Researcher: The target's only tryptophan sits on a strand within the binding site. The protein is the bacterial UPF0145 protein JD79_02856, and the design is a helical minibinder of 72 residues.

Target: MLITTTNDVPGHRVEVVLGEVFGLTVRSRHAGAQIGAAMKSLTGGELKGLTKNLEESRQEALGRLTAAAEAAGADAVLAMRFDTTEMGGTWSEVCAYGTACRLARL

Starting binder: PSRAERRAADRAAIRAIVRKRFENVDKWSPEQIKVAIKVLEVNKEADEKEDGEDSDILVEVNEEFIEKLKNQ

Computed backbone of the complex, before any changes:
């Protein structure tokens, strides 16, 4: 599966546009208690865990995008983007999306 | 806010995020609708394998959109 942020692939043409595909992950930003002593946990361990969660969420979203494109019968995903949404400070959303298509060689 | 209120707000927020992916759905061909259903099924299956409070909301929302697309 070819995944690219570009609108074209050198040496190829878009034969069929299959539609938008996406992989969506949502992770809770809460890792425990929210009291003053819990701010120590947030600063030390929870912040590192939050960074790792975001990295894992991006990889999971990309994996879901790839599986969706394969299920759709695509050769490629063009114009691939990540979109991230913070939901009221309690959720972090990561979406990988793009245009699933079939390519033909020029 | 109560636990129930937070979950309702989270569900509404997640629904809005998923709905954004379908803002032009009324212009899609039947073939594009079939692709969209496959996309939602892949995401739902992945969510079903995850343990956690957020995964059940995601499964519920994905199922909601699958049913909407099948009835279109």
């Amino acid at each position: 599966m070819l995944i690219t942020t570009t609108n074209d692939v050198p040496g190829h043409r878009v034969e069929v546009v299959l539609g938008e595909v996406f992989g969506l992950t949502v992770r809770s930003r809460h890792a425990g208690a929210q009291i003053g002593a819990a701010m120590k946990s947030l600063t030390g361990g929870e912040l590192k865990g939050l960074t790792k969660n975001l990295e894992e969420s991006r990889q999971e979203a990309l994996g879901r995008l790839t599986a969706a494109a394969e299920a759709a019968g695509a050769d490629a995903v063009l114009a691939m983007r990540f979109d991230t949404t913070e939901m009221g400070g309690t959720w972090s959303e990561v979406c990988a999306y793009g245009t699933a298509c079939r390519l033909a060689r020029l | 806010p109560s636990r129930a209120e937070r979950r309702a707000a989270d569900r509404a927020a997640i629904r809005a995020i998923v709905r954004k992916r379908f803002e032009n759905v009324d212009k899609w061909s039947p073939e594009q609708i079939k692709v969209a259903i496959k996309v939602l099924e892949v995401n739902k299956e992945a969510d079903e394998k995850e343990d956690g409070e957020d995964s059940d909301i995601l499964v519920e929302v994905n199922e909601e959109f699958i049913e909407k697309l099948k009835n279109q």

Modeller: That tryptophan is W91, and the site spans several strands and a helical face. Every structure and binding verdict here comes from computation, not experiment. Substitutions are always in the binder, and each variant is compared with the baseline, the best design so far.

Researcher: Estimate the effect of A to P at position 46 with L to S at position 58. In helix 2, A46 rests against target R64; in helix 3, L58 meets target V26.

Modeller: Predicted binding falls sharply, with no reliable pose. Proline probably disrupts the helix, while serine gives up a hydrophobic contact.

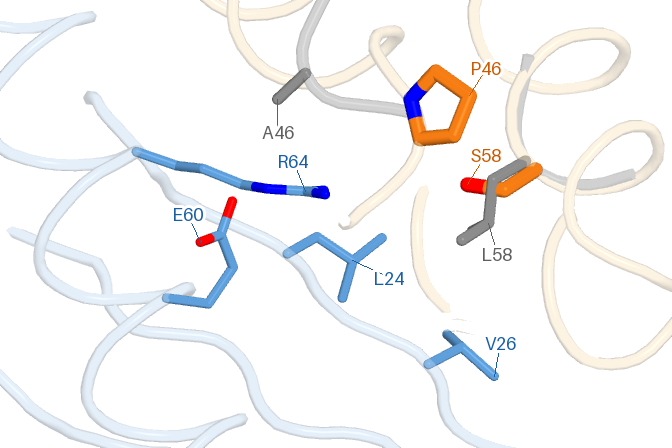
Positions 46 (A to P) and 58 (L to S), overlaid on the baseline pose, with old side chains gray, new ones orange and target V26 and R64 blue. Each close-up shows one of several predicted models, with close polar atoms joined by dashes; only those that persist from model to model count as bonds in the text.

Researcher: Could Q to E at position 32 with L to T at position 40 boost binding? Both are in helix 2, grazing target L18 and G19, and target F22, respectively.

Modeller: No, it likely reduces binding greatly, and the pose becomes uncertain. Such light contacts don't explain that, though threonine may weaken the helix.

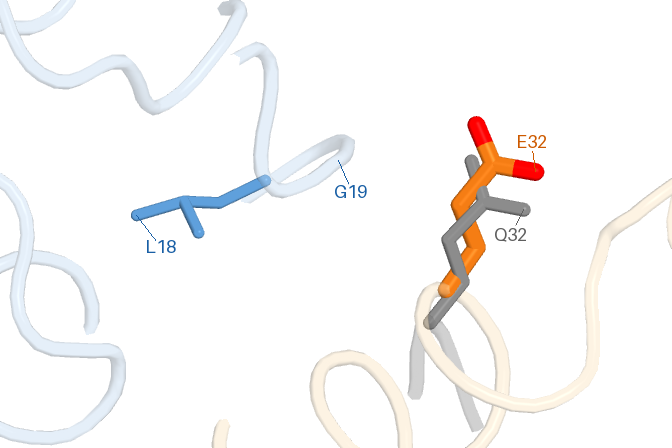
Q to E at position 32, near target L18 and G19.

Researcher: What happens with F to Y at position 22 and V to A at position 42? Binder F22, in helix 1, meets the target's own F22; V42, in helix 2, covers target A67 and A68.

Modeller: Modelled binding gets much weaker, with no dependable pose. Alanine may leave a gap over those small residues, and tyrosine adds a hydroxyl to a nonpolar contact.

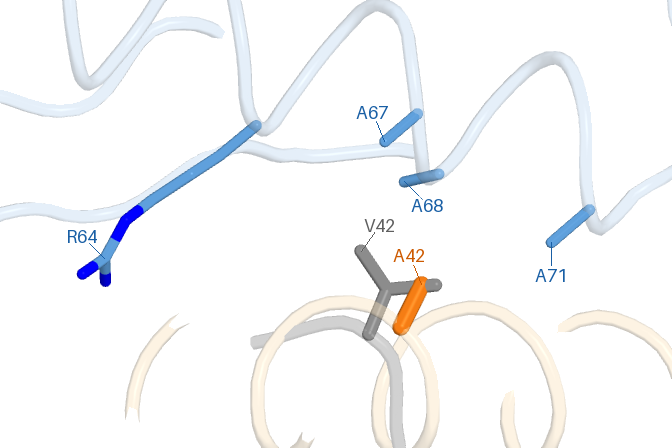
V to A at position 42, facing target A67 and A68.

Researcher: Estimate V to A at position 39 with N to Y at position 43, both in helix 2. V39 contacts target V21, F22 and A68. N43 lies against target F22 and hydrogen-bonds to the backbone there and at L24.

Modeller: It likely impairs binding severely, leaving no clear pose. Alanine fills less space, and tyrosine probably cannot reproduce the compact amide's backbone bonds.

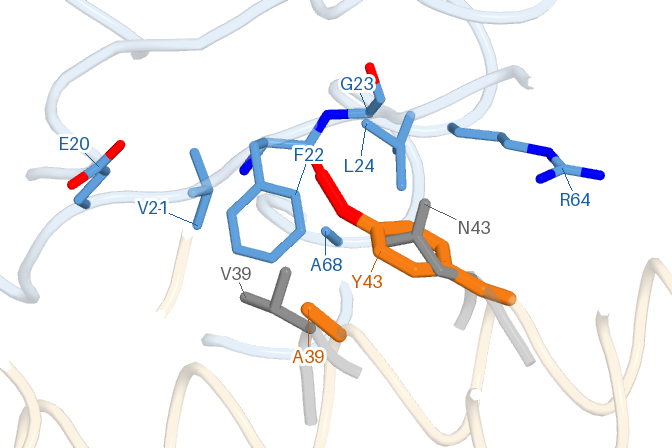
N to Y at position 43 and V to A at position 39, beside target V21, F22, L24 and A68.

Researcher: Could F to E at position 22 with N to I at position 43 help? These alter the aromatic contact with target F22 and the backbone-bonding residue.

Modeller: No, predicted binding is far weaker and the placement unreliable. Glutamate puts charge against a ring, and isoleucine's side chain cannot hydrogen-bond. Either could be responsible.

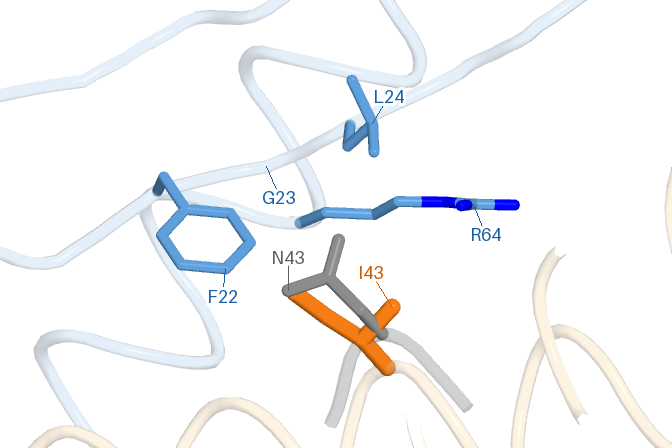
N to I at position 43, overlaid on the baseline pose near target F22 and L24.

Researcher: What about V to R at position 42 with A to S at position 46? The old residues lie along the target helix, on A67 and A68, and on R64.

Modeller: Expected binding drops steeply, without a settled pose. Arginine seems too long and charged for the alanine patch, and serine favors helices less than alanine does.

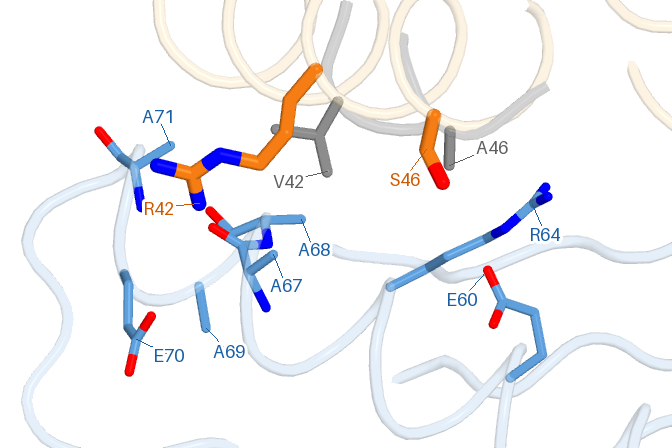
V to R at position 42 and A to S at position 46, overlaid on the baseline pose by target R64, A67 and A68.

Researcher: Estimate A to F at position 13 with K to W at position 38. In helix 1, A13 touches target M87; in helix 2, K38 brushes target A71 and A72.

Modeller: It likely impairs binding badly, and no convincing pose emerges. One or both large rings may crowd the interface.

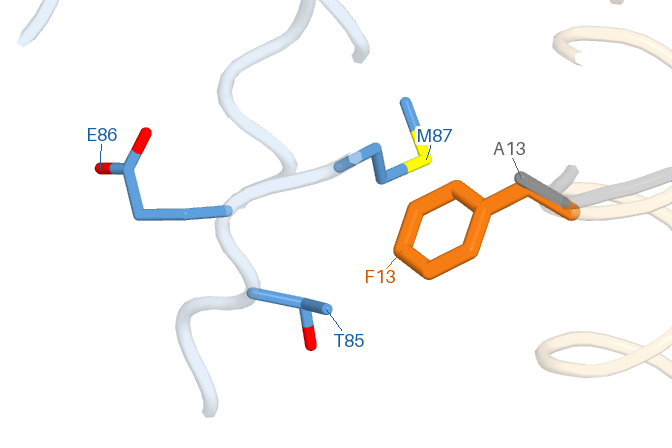
A to F at position 13, overlaid on the baseline pose near target M87.

Researcher: Could V to P at position 42 with D to S at position 47 strengthen binding? V42 covers the target alanines, and its helix neighbor D47 forms a salt bridge with target R64.

Modeller: No, it likely weakens binding greatly, with no trustworthy pose. Proline probably distorts helix 2, and serine cannot keep the charge pairing.

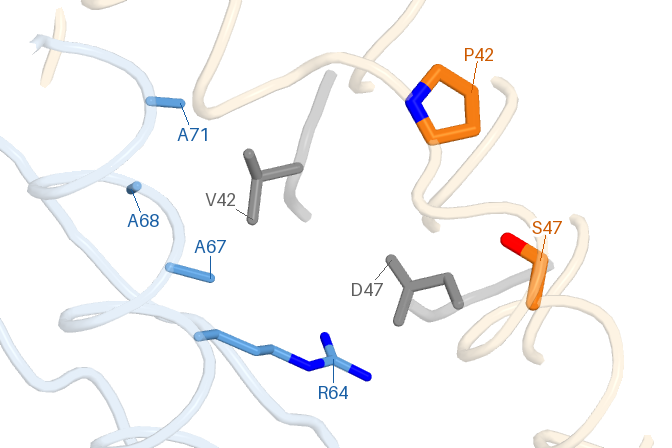
V to P at position 42 and D to S at position 47, overlaid on the baseline pose by target R64, A67 and A68.

Researcher: What happens with K to E at position 38 and D to N at position 54? K38 skims target A71 and A72, while D54, in helix 3, leans on target W91.

Modeller: Predicted binding gets weaker. E38 still skims the alanines, but N54 hardly reaches W91. That looser contact may contribute, as may the charge reversal.

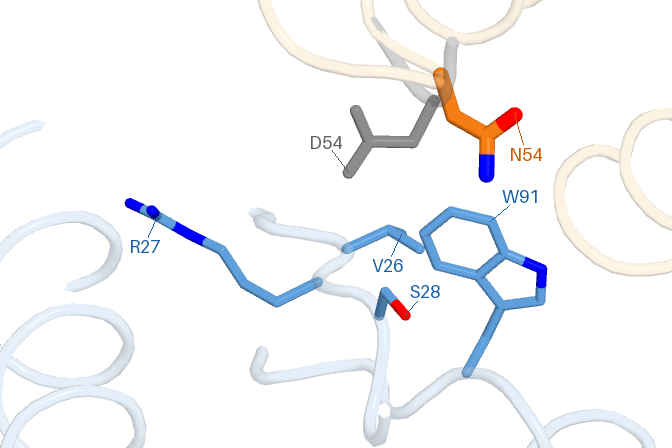
D to N at position 54, beside target W91.

Researcher: Estimate R to G at position 21, again with D to N at position 54, next to target W91. In helix 1, R21 forms a salt bridge with target E20 and lies against target F22 and Y97.

Modeller: It likely impairs binding heavily, and the pose is unresolved. The previous variant keeps a pose with N54, so suspicion falls on glycine, which removes the side chain and loosens helices.

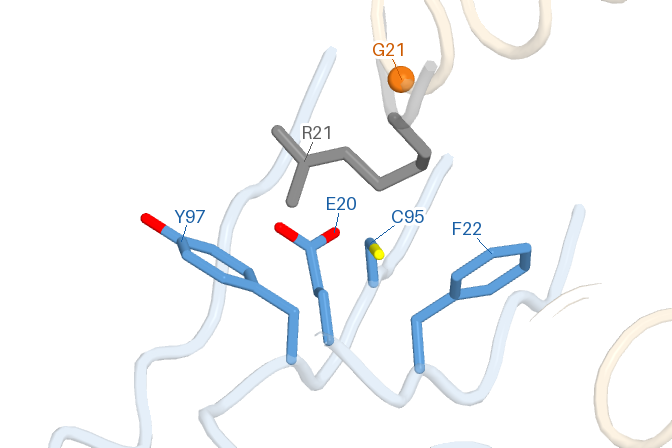
R to G at position 21, overlaid on the baseline pose by target E20, F22 and Y97.

Researcher: Could F to Y at position 22 help alongside Q to E at position 32? The old residues press on target F22 and graze target L18 and G19, respectively.

Modeller: No, it likely reduces binding. Both contacts persist, so they don't explain the loss. Since the pose survives, the earlier collapses probably owe much to the partner substitutions, A42 and T40.

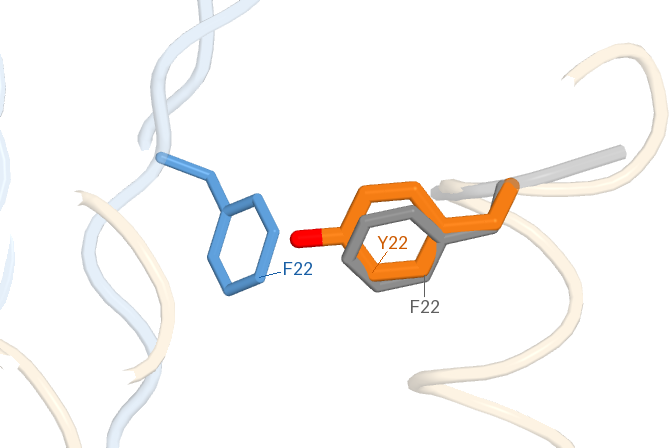
F to Y at position 22, against target F22.

Researcher: What happens with D to E at position 47 and E to Y at position 50? Both helix 2 acids pair with target R64, and E50 also sits near target E60.

Modeller: Predicted binding improves, and this becomes the baseline. E47 bridges target R27 and R64, while Y50 lies against R27 and hydrogen-bonds to it, although binder L58 loses target V26. Longer reach and relief of repulsion from E60 may both help.

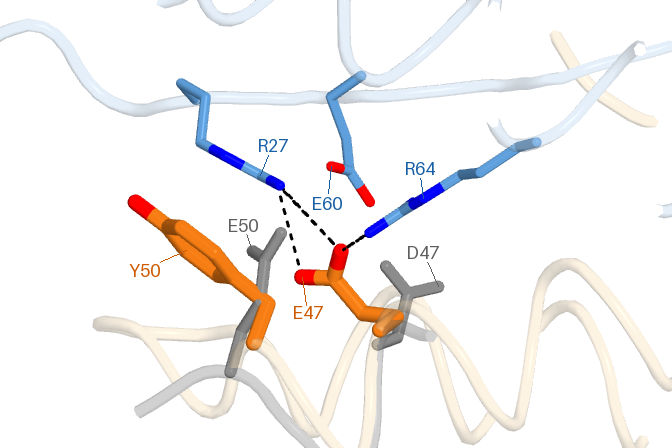
E to Y at position 50 and D to E at position 47, among target R27, E60 and R64.

Researcher: Estimate V to N at position 39 with V to W at position 42. These valines cover target V21, F22, A67 and A68.

Modeller: It likely impairs binding drastically, with no credible pose. This snug nonpolar patch probably suits neither a polar amide nor a bulky ring.

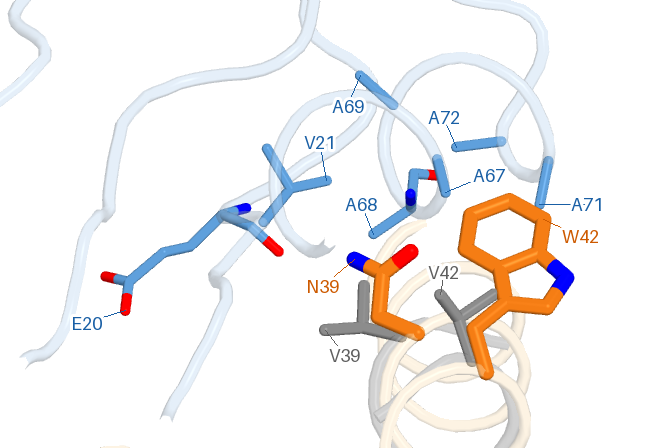
V to W at position 42 and V to N at position 39, overlaid on the baseline pose by target V21, A67 and A68.

Researcher: Could D to L at position 54 with N to F at position 62 boost binding? In this baseline's helix 3, D54 only brushes target W91, and N62 has no steady partner.

Modeller: Yes, it likely boosts binding, and both carry into the new baseline. L54 settles on W91, F62 grazes target L24, and binder L58 regains target V26. Binder I14 and I17 lose target V26 and L24, respectively. Leucine plausibly suits the tryptophan's face better than a charge does.

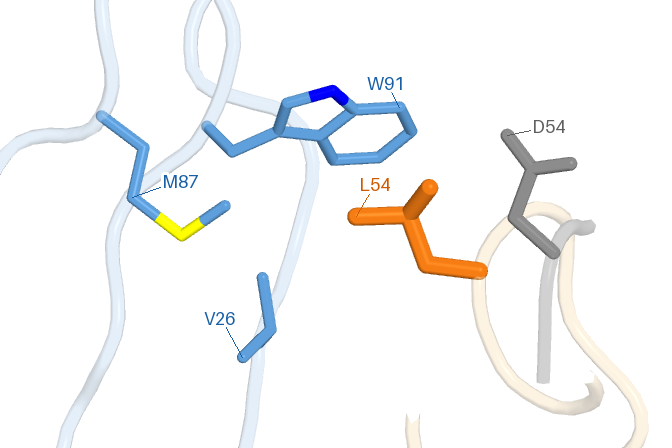
D to L at position 54, near target V26, M87 and W91.

Researcher: What about A to V at position 46 with Y to H at position 50? They rest on target R64 and R27, respectively.

Modeller: Predicted binding is roughly unchanged, so the baseline stays. V46 keeps R64, and H50 hydrogen-bonds to target R27 and E60. Helix 1 trades some contact with target M87 for W91, so gains and losses may cancel.

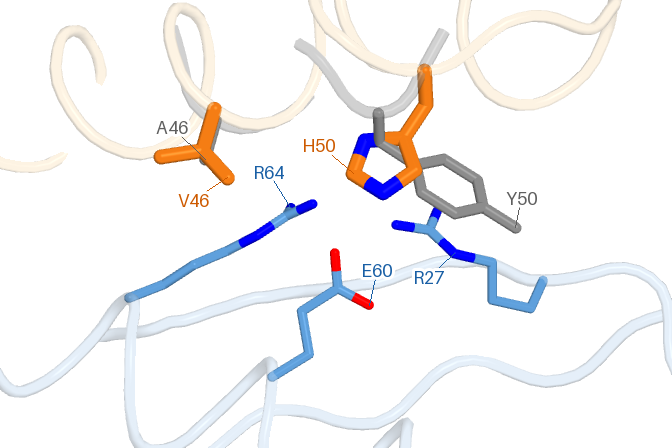
Y to H at position 50 and A to V at position 46, by target R27, E60 and R64.

Researcher: Estimate L to D at position 54 with L to T at position 58. The leucines sit on target W91 and V26.

Modeller: It likely impairs binding. D54 finds no steady partner, T58 scarcely reaches V26, and binder E53 loses W91. Gains elsewhere on target L24 and V26 don't compensate, suggesting that one or both leucines matter.

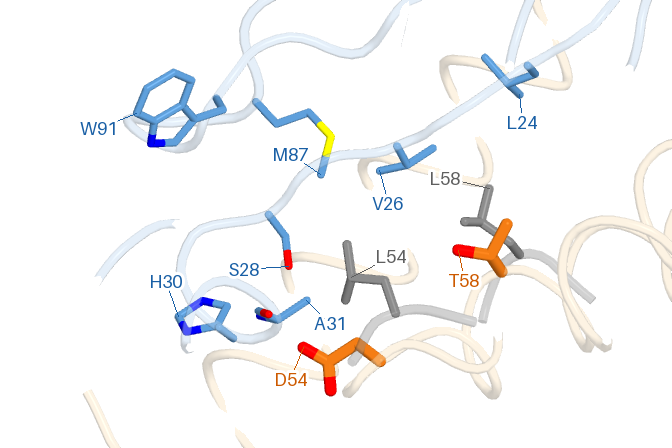
L to D at position 54 and L to T at position 58, near target V26 and W91.

Researcher: Could A to L at position 13 with R to K at position 21 help? A13 meets target M87; R21 engages target E20, F22 and Y97.

Modeller: No, binding likely stays level, and the baseline stands. L13 keeps M87, and K21 keeps E20 and F22 but not Y97. Binder K20 loses its bridge to target D83, while K38 gains target A71. Lysine apparently does most of arginine's job.

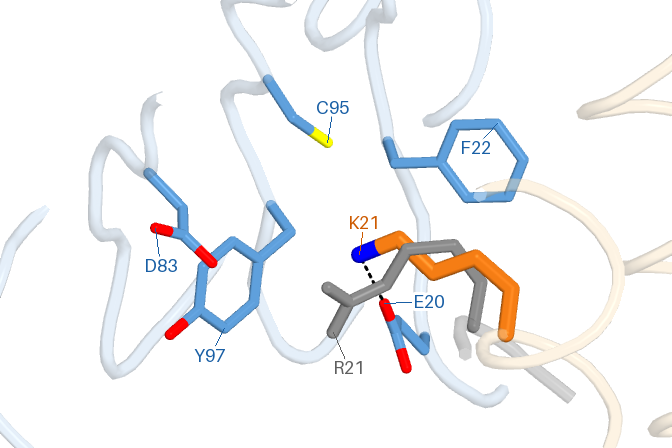
R to K at position 21, beside target E20, F22 and Y97.

Researcher: What happens with I to R at position 17 and A to H at position 46? I17, in helix 1, contacts target T85, M87 and E93; A46 meets target R64.

Modeller: Modelled binding hardly moves, so neither is kept. R17 bridges target D83 and E93 and hydrogen-bonds to T85, while H46 stays on R64. The new bonds may merely offset lost hydrophobic contact with M87.

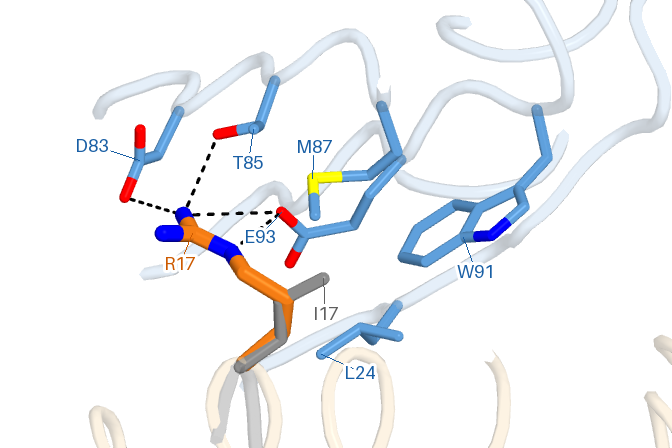
I to R at position 17, among target D83, T85, M87 and E93.

Researcher: Which design comes out best?

Modeller: The one carrying E47, Y50, L54 and F62, with a confidently modelled interface and far better predicted binding than the start.

Final binder: PSRAERRAADRAAIRAIVRKRFENVDKWSPEQIKVAIKVLEVNKEAEEKYDGELSDILVEVFEEFIEKLKNQ

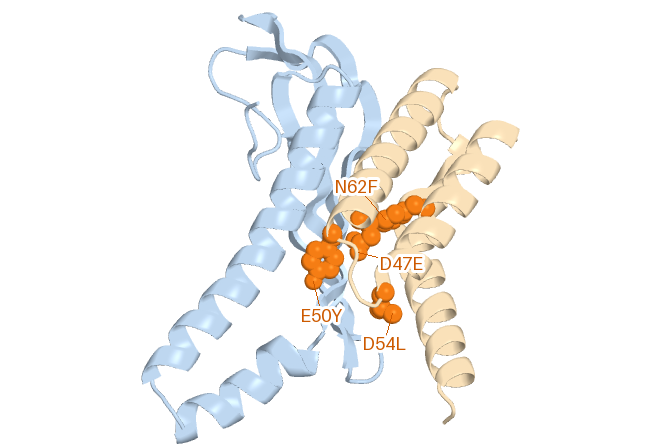
The final complex, with the target pale blue, the binder pale orange and side chains that differ from the start as orange spheres.

Researcher: What does this target want from a binder?

Modeller: The substitutions all come in pairs, so individual roles are inferred. The predictions favor compact hydrophobic side chains at binder positions 39 and 42 over target V21, A67 and A68, with asparagine at 43 bonding to the target backbone. Around target F22, they favor phenylalanine at 22, leucine at 40, and a positive charge at 21 that reaches target E20.

They also favor glutamate at 47 for target R64, tyrosine or histidine at 50 for target R27, and leucines at 54 and 58 for target W91 and V26, accompanied by phenylalanine at 62. Positions 13, 17 and 46 allow some variety. They disfavor proline or glycine in the contacting helices, resizing position 42, losing the amide at 43, and polar replacements on the hydrophobic patches.